Reading a nanobody interface on a putative acetyltransferase, one mutant at a time

The starting design is a nanobody of 116 residues, posed against a putative acetyltransferase; the target sequence shown may be one domain of it. Residues are numbered sequentially along each chain, not by an antibody scheme.

Target sequence: MQISPDSPAADDVRRLLDEHLTDMFATSPAESVHALDHTALLAPSVTFWTARDDDGTLLGCGALKELDGTSGEIKSMRTAGPARGRGVASALLDVVLAEAERRGYARVSLETGTQDYFAPARRLYTRHGFAECGPFGSYVLDPNSVFMTLELPAGRPALGSTGRPTEGSAPTSAPESREGAAAAGAPAAS
Starting binder sequence: QVQLQESGGGLVQAGGSLRLSCVASGRSVSDDLMVWFRQAPGKERKFVAAISEFVNHLAESVKGRFTISRDNAKNTVHLQMNSLKPEDTAVYYCHSALMLIGEAYWGKGTQVTVSS

Predicted starting complex, target first:
């Protein structure tokens, strides 16, 4: 499996992104869909990766959008249906987080859905240390959205700080539904 | 900017058929993901169908009864609705996914009423 920066304009990638958008519209009110199409992923603030097999078969994609000089948003996380259960989403997420760390970001955040369809995505992010948070950037509270954040080393208090100024380093809200995969669907982040 | 005009709605008996059209102007939508939604009285807007160069997908509730198609020469998307049921009664809206990303726009739609 090869994970690299890649163009969202290739036909196999455009198919995967159109499927992603279709699934978002099918599972969420249109006003709650924040997924990017292939044109939006070409913006200078967005870095786009693909995961491909050794024969070049597209396995999945993911993106990192810069929000400001110290934070990013994970976008367009999608695993191809035949590639599910092979650790593709986790491998893409590791690459995205490594790049965010290399950039010196203090945190990485994302929006995903509250519906059962998005339960695999919520579990993926929880396993990687993301915690629920309030809306970030231009997002507003939405009953169809779960916001999650991960504090990176650059955003944490310096080693040797006195006391514990707060419980935990990231915003937390207990999710209402935390069960395993109830919905059949690819993990998705907006 | 793209402008979308829905048409083809009306009153029909259960078991009947209607063909909806969505005509785009201002630019080509041949590269867009085009989506039909519907909104029944007092309900949220619901996904019905999507089409692009790569995708042709129908909501489970309309599979086998509805067909989505496109005519790029006329910059038009169609929704063929067969075996209509009273539950299909709604205002039907056509959208481009690009119009939903970065801006919100809902036209008048076209009313479909299915009598029993």
């Amino acid at each position: 499996m090869q994970i690299s920066p890649d163009s969202p304009a290739a036909d196999d990638v455009r198919r995967l992104l159109d499927e992603h958008l279709t699934d978002m519209f099918a599972t969420s009110p249109a006003e709650s869909v924040h997924a990017l199409d292939h044109t939006a992923l070409l913006a200078p603030s967005v870095t786009f990766w693909t995961a491909r097999d050794d024969d070049g078969t597209l396995l999945g994609c993911g993106a990192l959008k810069e929000l400001d000089g110290t934070s990013g948003e994970i976008k367009s996380m999608r695993t191809a249906g035949p590639a599910r259960g092979r650790g593709v989403a986790s491998a893409l997420l590791d690459v995205v987080l490594a790049e965010a760390e290399r950039r010196g970001y203090a945190r990485v955040s994302l929006e995903t859905g509250t519906q059962d369809y998005f339960a695999p995505a919520r579990r993926l992010y929880t396993r990687h240390g993301f915690a629920e948070c309030g809306p970030f950037g231009s997002y507003v509270l939405d009953p169809n959205s779960v916001f999650m954040t991960l504090e990176l080393p650059a955003g944490r208090p310096a080693l040797g700080s006195t006391g514990r100024p707060t419980e935990g380093s990231a915003p937390t809200s207990a999710p209402e539904s935390r069960e395993g995969a109830a919905a059949a669907g690819a993990p998705a982040a907006s | 900017q793209v402008q979308l005009q829905e048409s083809g709605g009306g009153l029909v008996q259960a078991g009947g058929s209607l063909r909806l059209s969505c005509v785009a102007s201002g630019r080509s939508v041949s590269d867009d993901l085009m989506v039909w939604f519907r909104q029944a009285p007092g309900k949220e807007r619901k996904f019905v169908a999507a089409i692009s160069e790569f995708v042709n997908h129908l909501a489970e509730s309309v599979k086998g009864r509805f067909t989505i198609s496109r005519d790029n020469a006329k910059n038009t998307v169609h929704l063929q609705m067969n075996s209509l049921k009273p539950e299909d009664t709604a205002v039907y809206y056509c959208h481009s996914a690009l119009m939903l990303i970065g801006e919100a726009y809902w036209g008048k739609g076209t009313q479909v009423t299915v009598s029993s």

How does this binder sit? It lies across target helices that supply Asp11, Arg14, Asp18, Leu21, Phe25 and Glu31, and it reaches nearby loops around Ala35 to Leu42. In CDR1, Asp31 forms a salt bridge with target Arg14, while Leu33 and Val35 rest on Leu21 and Phe25. In CDR2, Ser52 hydrogen-bonds to Asp18, Glu53 pairs with Arg14 but sits near the like charge of Asp11, and Phe54 covers Asp11, Arg14 and Arg15. Val55 touches Asp18, Glu19 and Thr22. CDR3 makes lighter contacts, and framework Phe37, Arg45, Phe47 and Trp106 complete the edge. All of this, poses and outcomes alike, is computed by a structure prediction model, and no experiment has tested it.

Take first a mutant with two trimmed side chains, Leu33→Val in CDR1 and Ile101→Val in CDR3. Does losing a little bulk matter?

Prediction: the mutant is about as likely to bind, by the model, so the running best stays the starting design. Val33 still touches target Leu21 and adds Asp18, whereas Val101 loses the contact Ile101 had with Leu36. The pose shifts and the Arg45 salt bridge with Glu31 goes. Perhaps these small gains and losses offset each other.

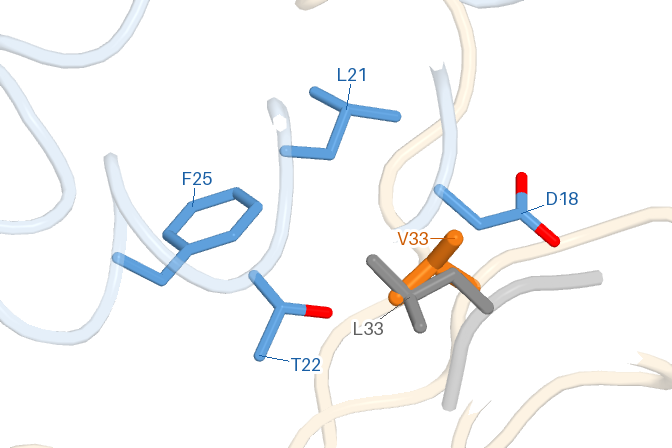
Leu33→Val beside target Asp18, Leu21, Thr22 and Phe25, with the old side chain in gray, the new one in orange and the target's residues in blue. Throughout, dashed lines are the polar contacts of just the one model drawn; some don't hold up in repeat predictions, and the text doesn't count them.

The next mutant combines Ser52→Thr in CDR2 with Leu100→Ile in CDR3. Can a change of branching alter the fit?

Prediction: no clear change in affinity is expected, and the running best stands. Thr52 keeps the hydrogen bond to target Asp18, and Ile100 gains contact with Thr39 and Ala40, where Leu100 had no steady partner. Against that, the pose shifts and Asp31 loses its salt bridge with Arg14, which may cancel the gain.

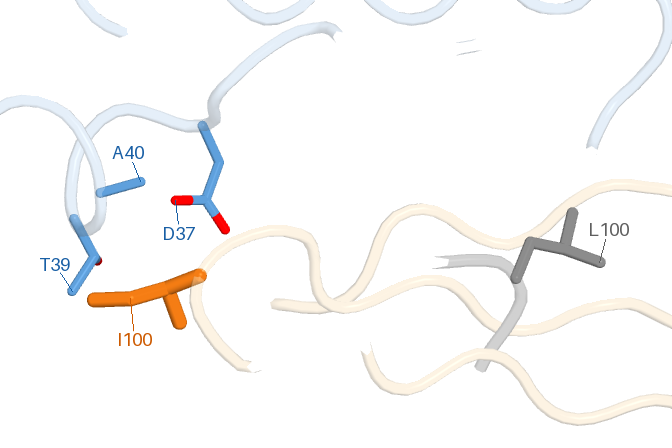
Leu100→Ile near target Asp37, Thr39 and Ala40, with the old binder laid onto the new pose.

Now two CDR2 mutations arrive together: Ser52→Gly, which removes a side chain, and Phe54→Met, which swaps an aromatic ring for a flexible chain. Does the loop still hold?

Prediction: this mutant is strongly disfavored by the calculation, and the running best is kept. The model settles on no reliable pose, so there are no new contacts to read. What is at stake is the Ser52 hydrogen bond to target Asp18 and the broad contact of Phe54 with Asp11, Arg14 and Arg15. Losing either could hurt, and the pair cannot be separated.

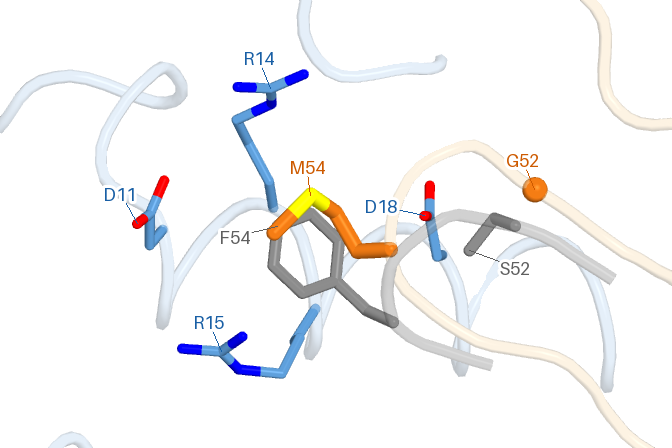
Phe54→Met and Ser52→Gly near target Asp11, Arg14, Arg15 and Asp18.

What if polar side chains replace small or greasy ones? This mutant carries Leu33→Gln in CDR1 and Ala50→Gln in CDR2.

Prediction: it is computed to be neither clearly favorable nor unfavorable, so nothing is carried forward. Gln33 hydrogen-bonds to target Asp18 and still touches Leu21; Gln50 hydrogen-bonds to Thr22, which Ala50 hardly reached. Meanwhile Phe47 loses its contacts with Thr22 and Ala26 as the pose shifts. The new polar contacts may simply pay for those losses.

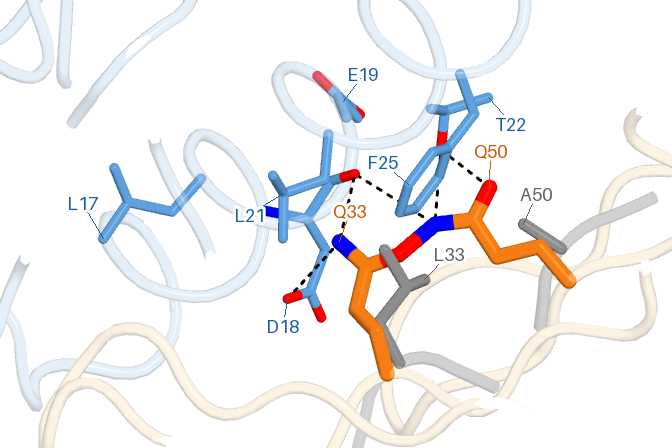
Leu33→Gln and Ala50→Gln facing target Leu17, Asp18, Glu19, Leu21, Thr22 and Phe25.

The following mutant places isoleucine at two sites, Val35→Ile in CDR1 and Phe54→Ile in CDR2. Is any greasy side chain good enough?

Prediction: the mutant is expected to be a much weaker binder, and the running best is unchanged. Ile35 still touches target Phe25. Ile54 keeps only Arg15, losing Asp11, Arg14 and the backbone hydrogen bond to Arg15 that Phe54 had. A smaller side chain without a ring probably covers this surface less well, though Val35→Ile may share the blame.

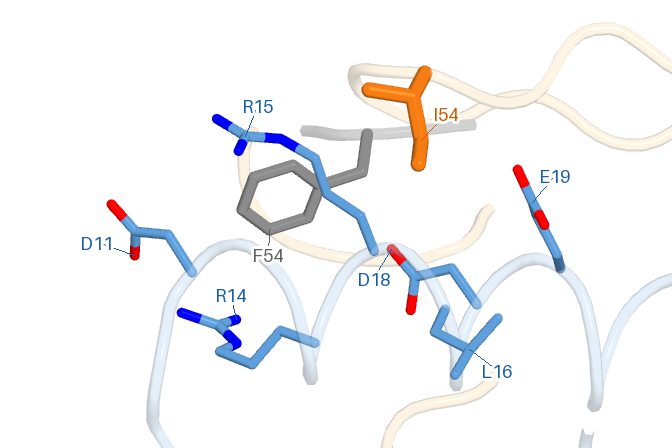
Phe54→Ile near target Asp11, Arg14, Arg15, Leu16, Asp18 and Glu19.

With acidic residues close by, would a positive charge help? The mutant has Val55→Lys in CDR2 and Leu98→Ile in CDR3.

Prediction: affinity is expected to fall sharply, so the running best remains. Lys55 does form a salt bridge with target Glu19, but it gives up Val55's contacts with Asp18 and Thr22. Ile98 keeps Leu98's contact with Asp37. The likely reading is that one new charge pair does not repay the lost contact surface.

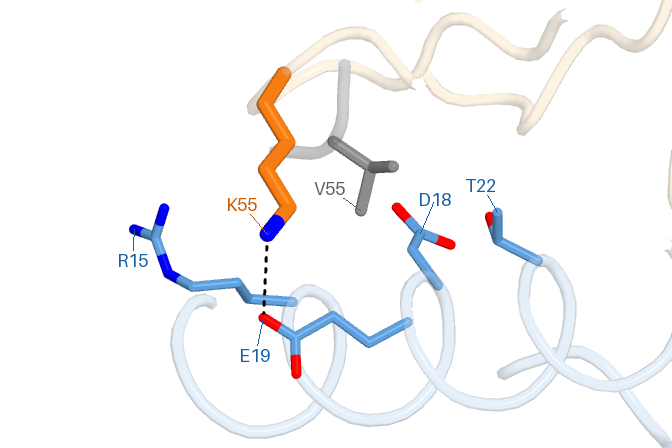
Val55→Lys near target Arg15, Asp18, Glu19 and Thr22.

Consider gentler substitutions in CDR2, Ser52→Asn and Phe54→Tyr. One keeps a polar group, the other keeps the ring. Is that enough?

Prediction: the calculation disfavors this mutant plainly, and the running best holds. Asn52 retains the hydrogen bond to target Asp18. Tyr54 gains one to Asp11 and still covers Arg14 and Arg15, but the backbone hydrogen bond to Arg15 disappears, as does Asp31's salt bridge with Arg14. Those two losses may outweigh the gain.

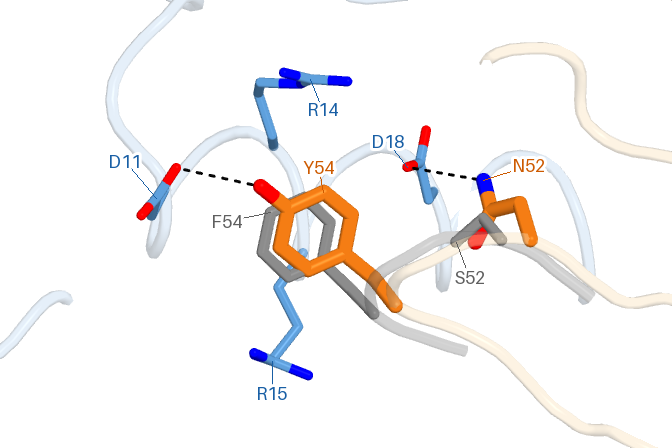
Phe54→Tyr and Ser52→Asn near target Asp11, Arg14, Arg15 and Asp18.

Here are two small enlargements, Val29→Ile in CDR1 and Val55→Ile in CDR2. Does one extra carbon at each site count?

Prediction: yes, this mutant is more likely to bind, by the model, and it becomes the running best. Position 29 has no steady target contact before or after. Ile55 keeps target Asp18 and Thr22 but drops Glu19, while Leu33 now also touches Asp18. A slightly larger greasy side chain may fit better at 55, yet the contacts alone do not fully explain the gain.

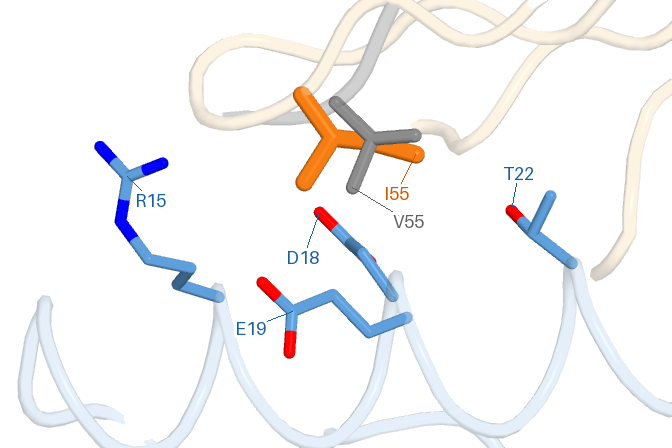
Val55→Ile near target Arg15, Asp18, Glu19 and Thr22.

On this new background, try Leu33→Lys in CDR1 with Ile101→Asn in CDR3. Can position 33 take a charge?

Prediction: the mutant is computed to be highly unfavorable and is not kept. No dependable pose emerges. In the running best, Leu33 touches target Asp18 and Leu21, and Ile101 touches Ala35. A charged chain probably sits poorly beside Leu21, but Ile101→Asn could contribute too.

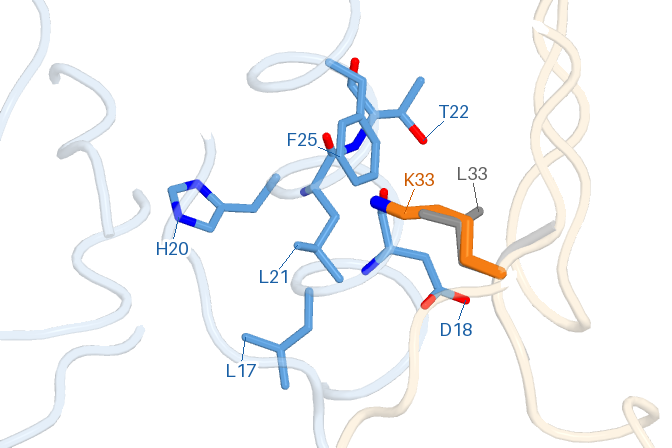
Leu33→Lys, laid onto the earlier design's pose, near target Leu17, Asp18, His20, Leu21, Thr22 and Phe25.

What happens when a charge is reversed? This mutant has Ser52→Gly and Glu53→Lys, neighbors in CDR2.

Prediction: it is expected to be a weaker binder, by a plain margin, and the running best stays. Glu53 had a salt bridge with target Arg14; Lys53 brings a like charge close to that same residue. Gly52 makes only a glancing contact with Asp18 and loses the hydrogen bond. Repulsion at Arg14 is a likely cause, with the lost hydrogen bond a possible second.

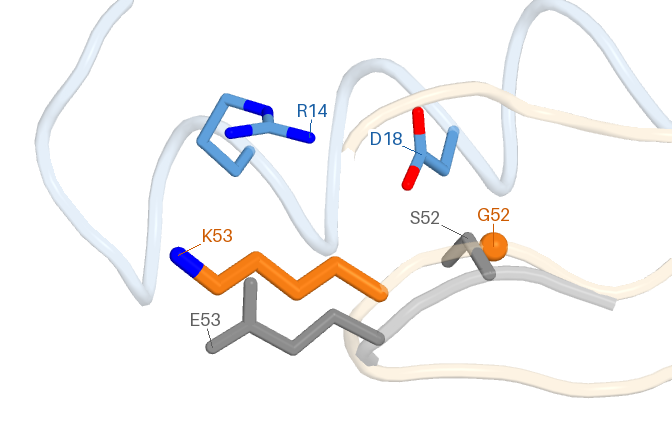
Glu53→Lys and Ser52→Gly near target Arg14 and Asp18.

Lysine returns at position 55, now as Ile55→Lys, alongside Ile101→Leu in CDR3. Does the improved background tolerate it?

Prediction: a large loss of affinity is expected, leaving the running best in place. Lys55 again pairs with target Glu19 and again loses Asp18 and Thr22. Leu101 has no steady contact, where Ile101 touched Ala35. As before, the salt bridge seems not to compensate for the lost greasy contact.

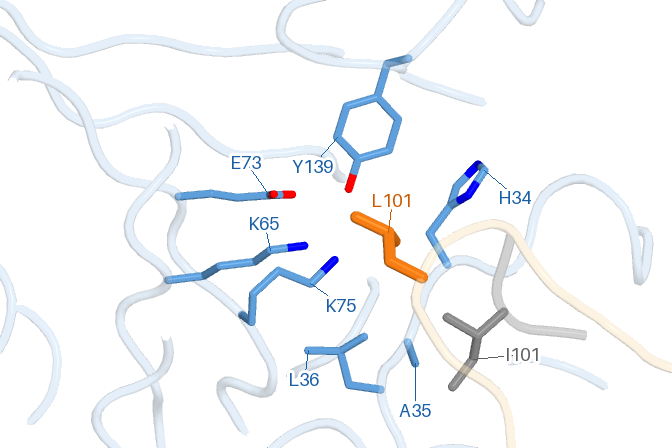
Ile101→Leu near target His34, Ala35, Leu36, Lys65, Glu73, Lys75 and Tyr139.

The next mutant joins Leu33→Pro in CDR1, which stiffens the backbone, and Ser52→Tyr in CDR2, which adds a bulky ring. Is there room?

Prediction: the calculation disfavors it heavily, and the running best is retained. The model gives no trustworthy pose. At risk are Leu33's contacts with target Asp18 and Leu21 and Ser52's hydrogen bond to Asp18. Proline's rigidity or tyrosine's size could be responsible; nothing here tells them apart.

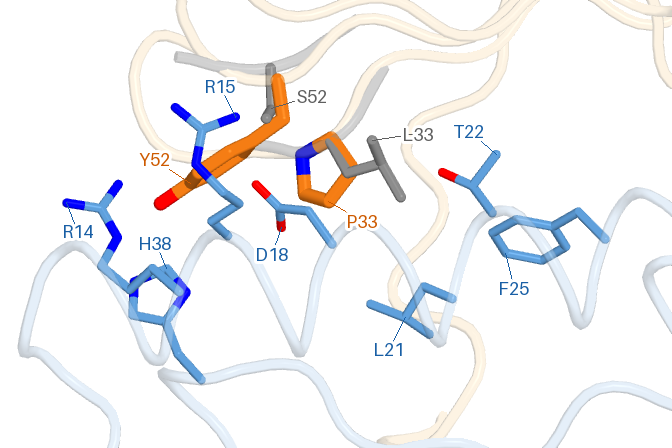
Ser52→Tyr and Leu33→Pro, laid onto the earlier design's pose, near target Arg14, Arg15, Asp18, Leu21, Thr22, Phe25 and His38.

Would a large aromatic at the center pair well with target Phe25? The mutant carries Val35→Trp in CDR1 and Ser52→Lys in CDR2.

Prediction: it is far less likely to bind, by the model, and the running best does not change. Again no pose can be relied upon. Val35 is a small side chain resting on Phe25, so tryptophan may be too big for the space, but the loss of Ser52 clouds the verdict.

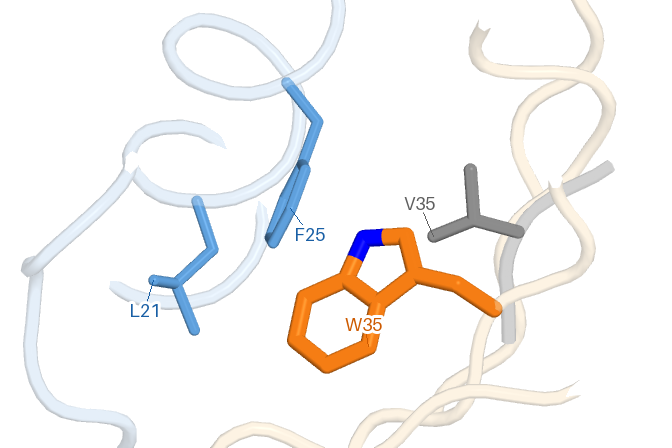
Val35→Trp near target Leu21 and Phe25.

If lysine's charge is the trouble at 55, is a neutral polar chain better? Here are Ile55→Gln in CDR2 and Ile101→Val in CDR3.

Prediction: affinity is expected to drop clearly, so the running best is kept. Gln55 touches target Glu19 but loses Asp18 and Thr22, and Phe54 loses its backbone hydrogen bond to Arg15. Val101 has no steady contact. Polarity itself, not just charge, may suit position 55 poorly.

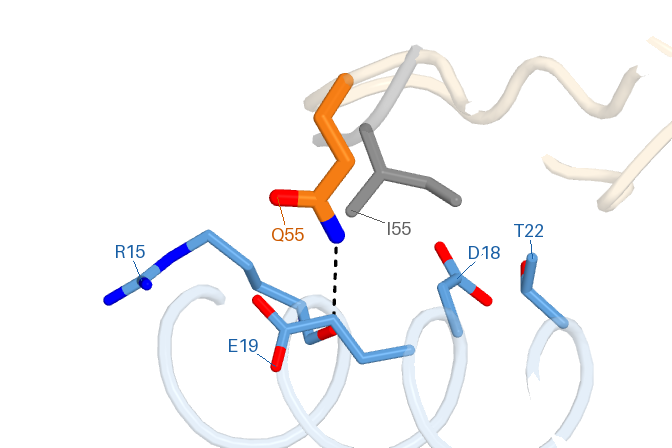
Ile55→Gln near target Arg15, Asp18, Glu19 and Thr22.

Now CDR3 changes at two sites that have no steady target contact, Met99→Leu and Ala104→Gln. Can idle positions be put to work?

Prediction: this mutant is favored by the calculation and becomes the running best. Leu99 touches target Leu17, Leu21, Ala35 and Leu36, and its backbone hydrogen-bonds with that of Leu41. Gln104 reaches Leu36. The pose shifts, costing Leu98 its contact with Asp37. Leucine likely suits this greasy patch, although the two mutations are not tested apart.

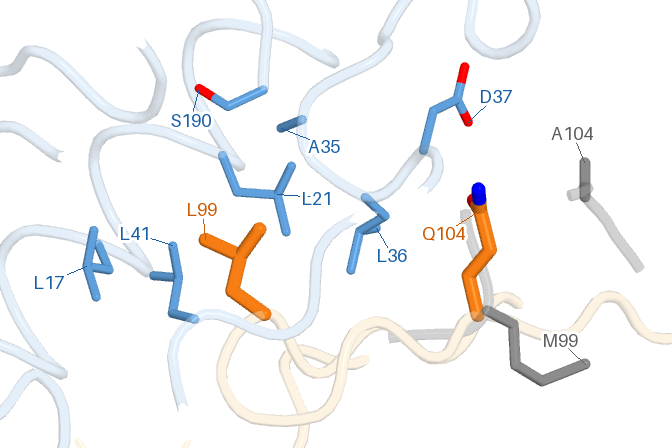
Met99→Leu and Ala104→Gln near target Leu17, Leu21, Ala35, Leu36, Asp37, Leu41 and Ser190, with the old binder laid onto the new pose.

That last mutant is the overall best, predicted to be a far stronger binder than the starting design. It carries Val29→Ile, Val55→Ile, Met99→Leu and Ala104→Gln.

Final binder sequence: QVQLQESGGGLVQAGGSLRLSCVASGRSISDDLMVWFRQAPGKERKFVAAISEFINHLAESVKGRFTISRDNAKNTVHLQMNSLKPEDTAVYYCHSALLLIGEQYWGKGTQVTVSS

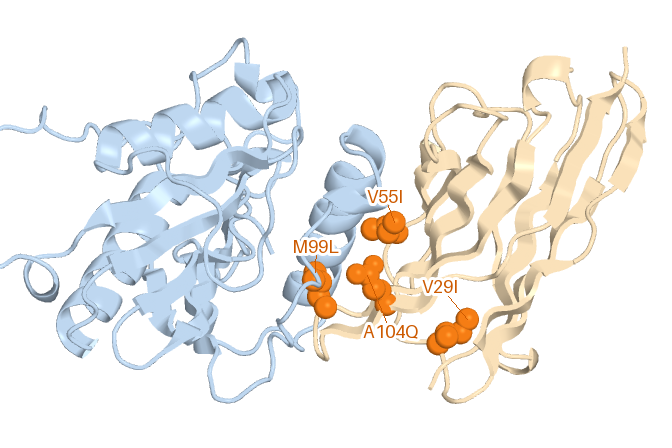
The whole final complex, target in pale blue and binder in pale orange, with the side chains that differ from the start as orange spheres.

What does this target want from a binder? The predictions favor a greasy center facing target Leu21 and Phe25. Leu33 serves there; valine and glutamine look tolerable, while the mutants with lysine or proline fare badly. Val35 is best left alone, since both mutants that change it do much worse, though each has a second mutation. Position 55 wants a branched greasy side chain, isoleucine over valine, and not lysine or glutamine.

Around Arg14 and Arg15, the predictions favor keeping Phe54, because methionine, isoleucine and tyrosine all appear in weaker mutants, and keeping an acidic residue at 53. At 52, a small side chain that hydrogen-bonds to Asp18 seems wise: serine works and threonine is tolerated, while glycine, asparagine, tyrosine and lysine appear only in mutants that lose ground, always with a partner mutation. In CDR3, leucine at 99 and glutamine at 104 are favored as a pair against the patch around Leu36. The broader caution is that a new salt bridge or hydrogen bond is no bargain if it costs well-placed contacts.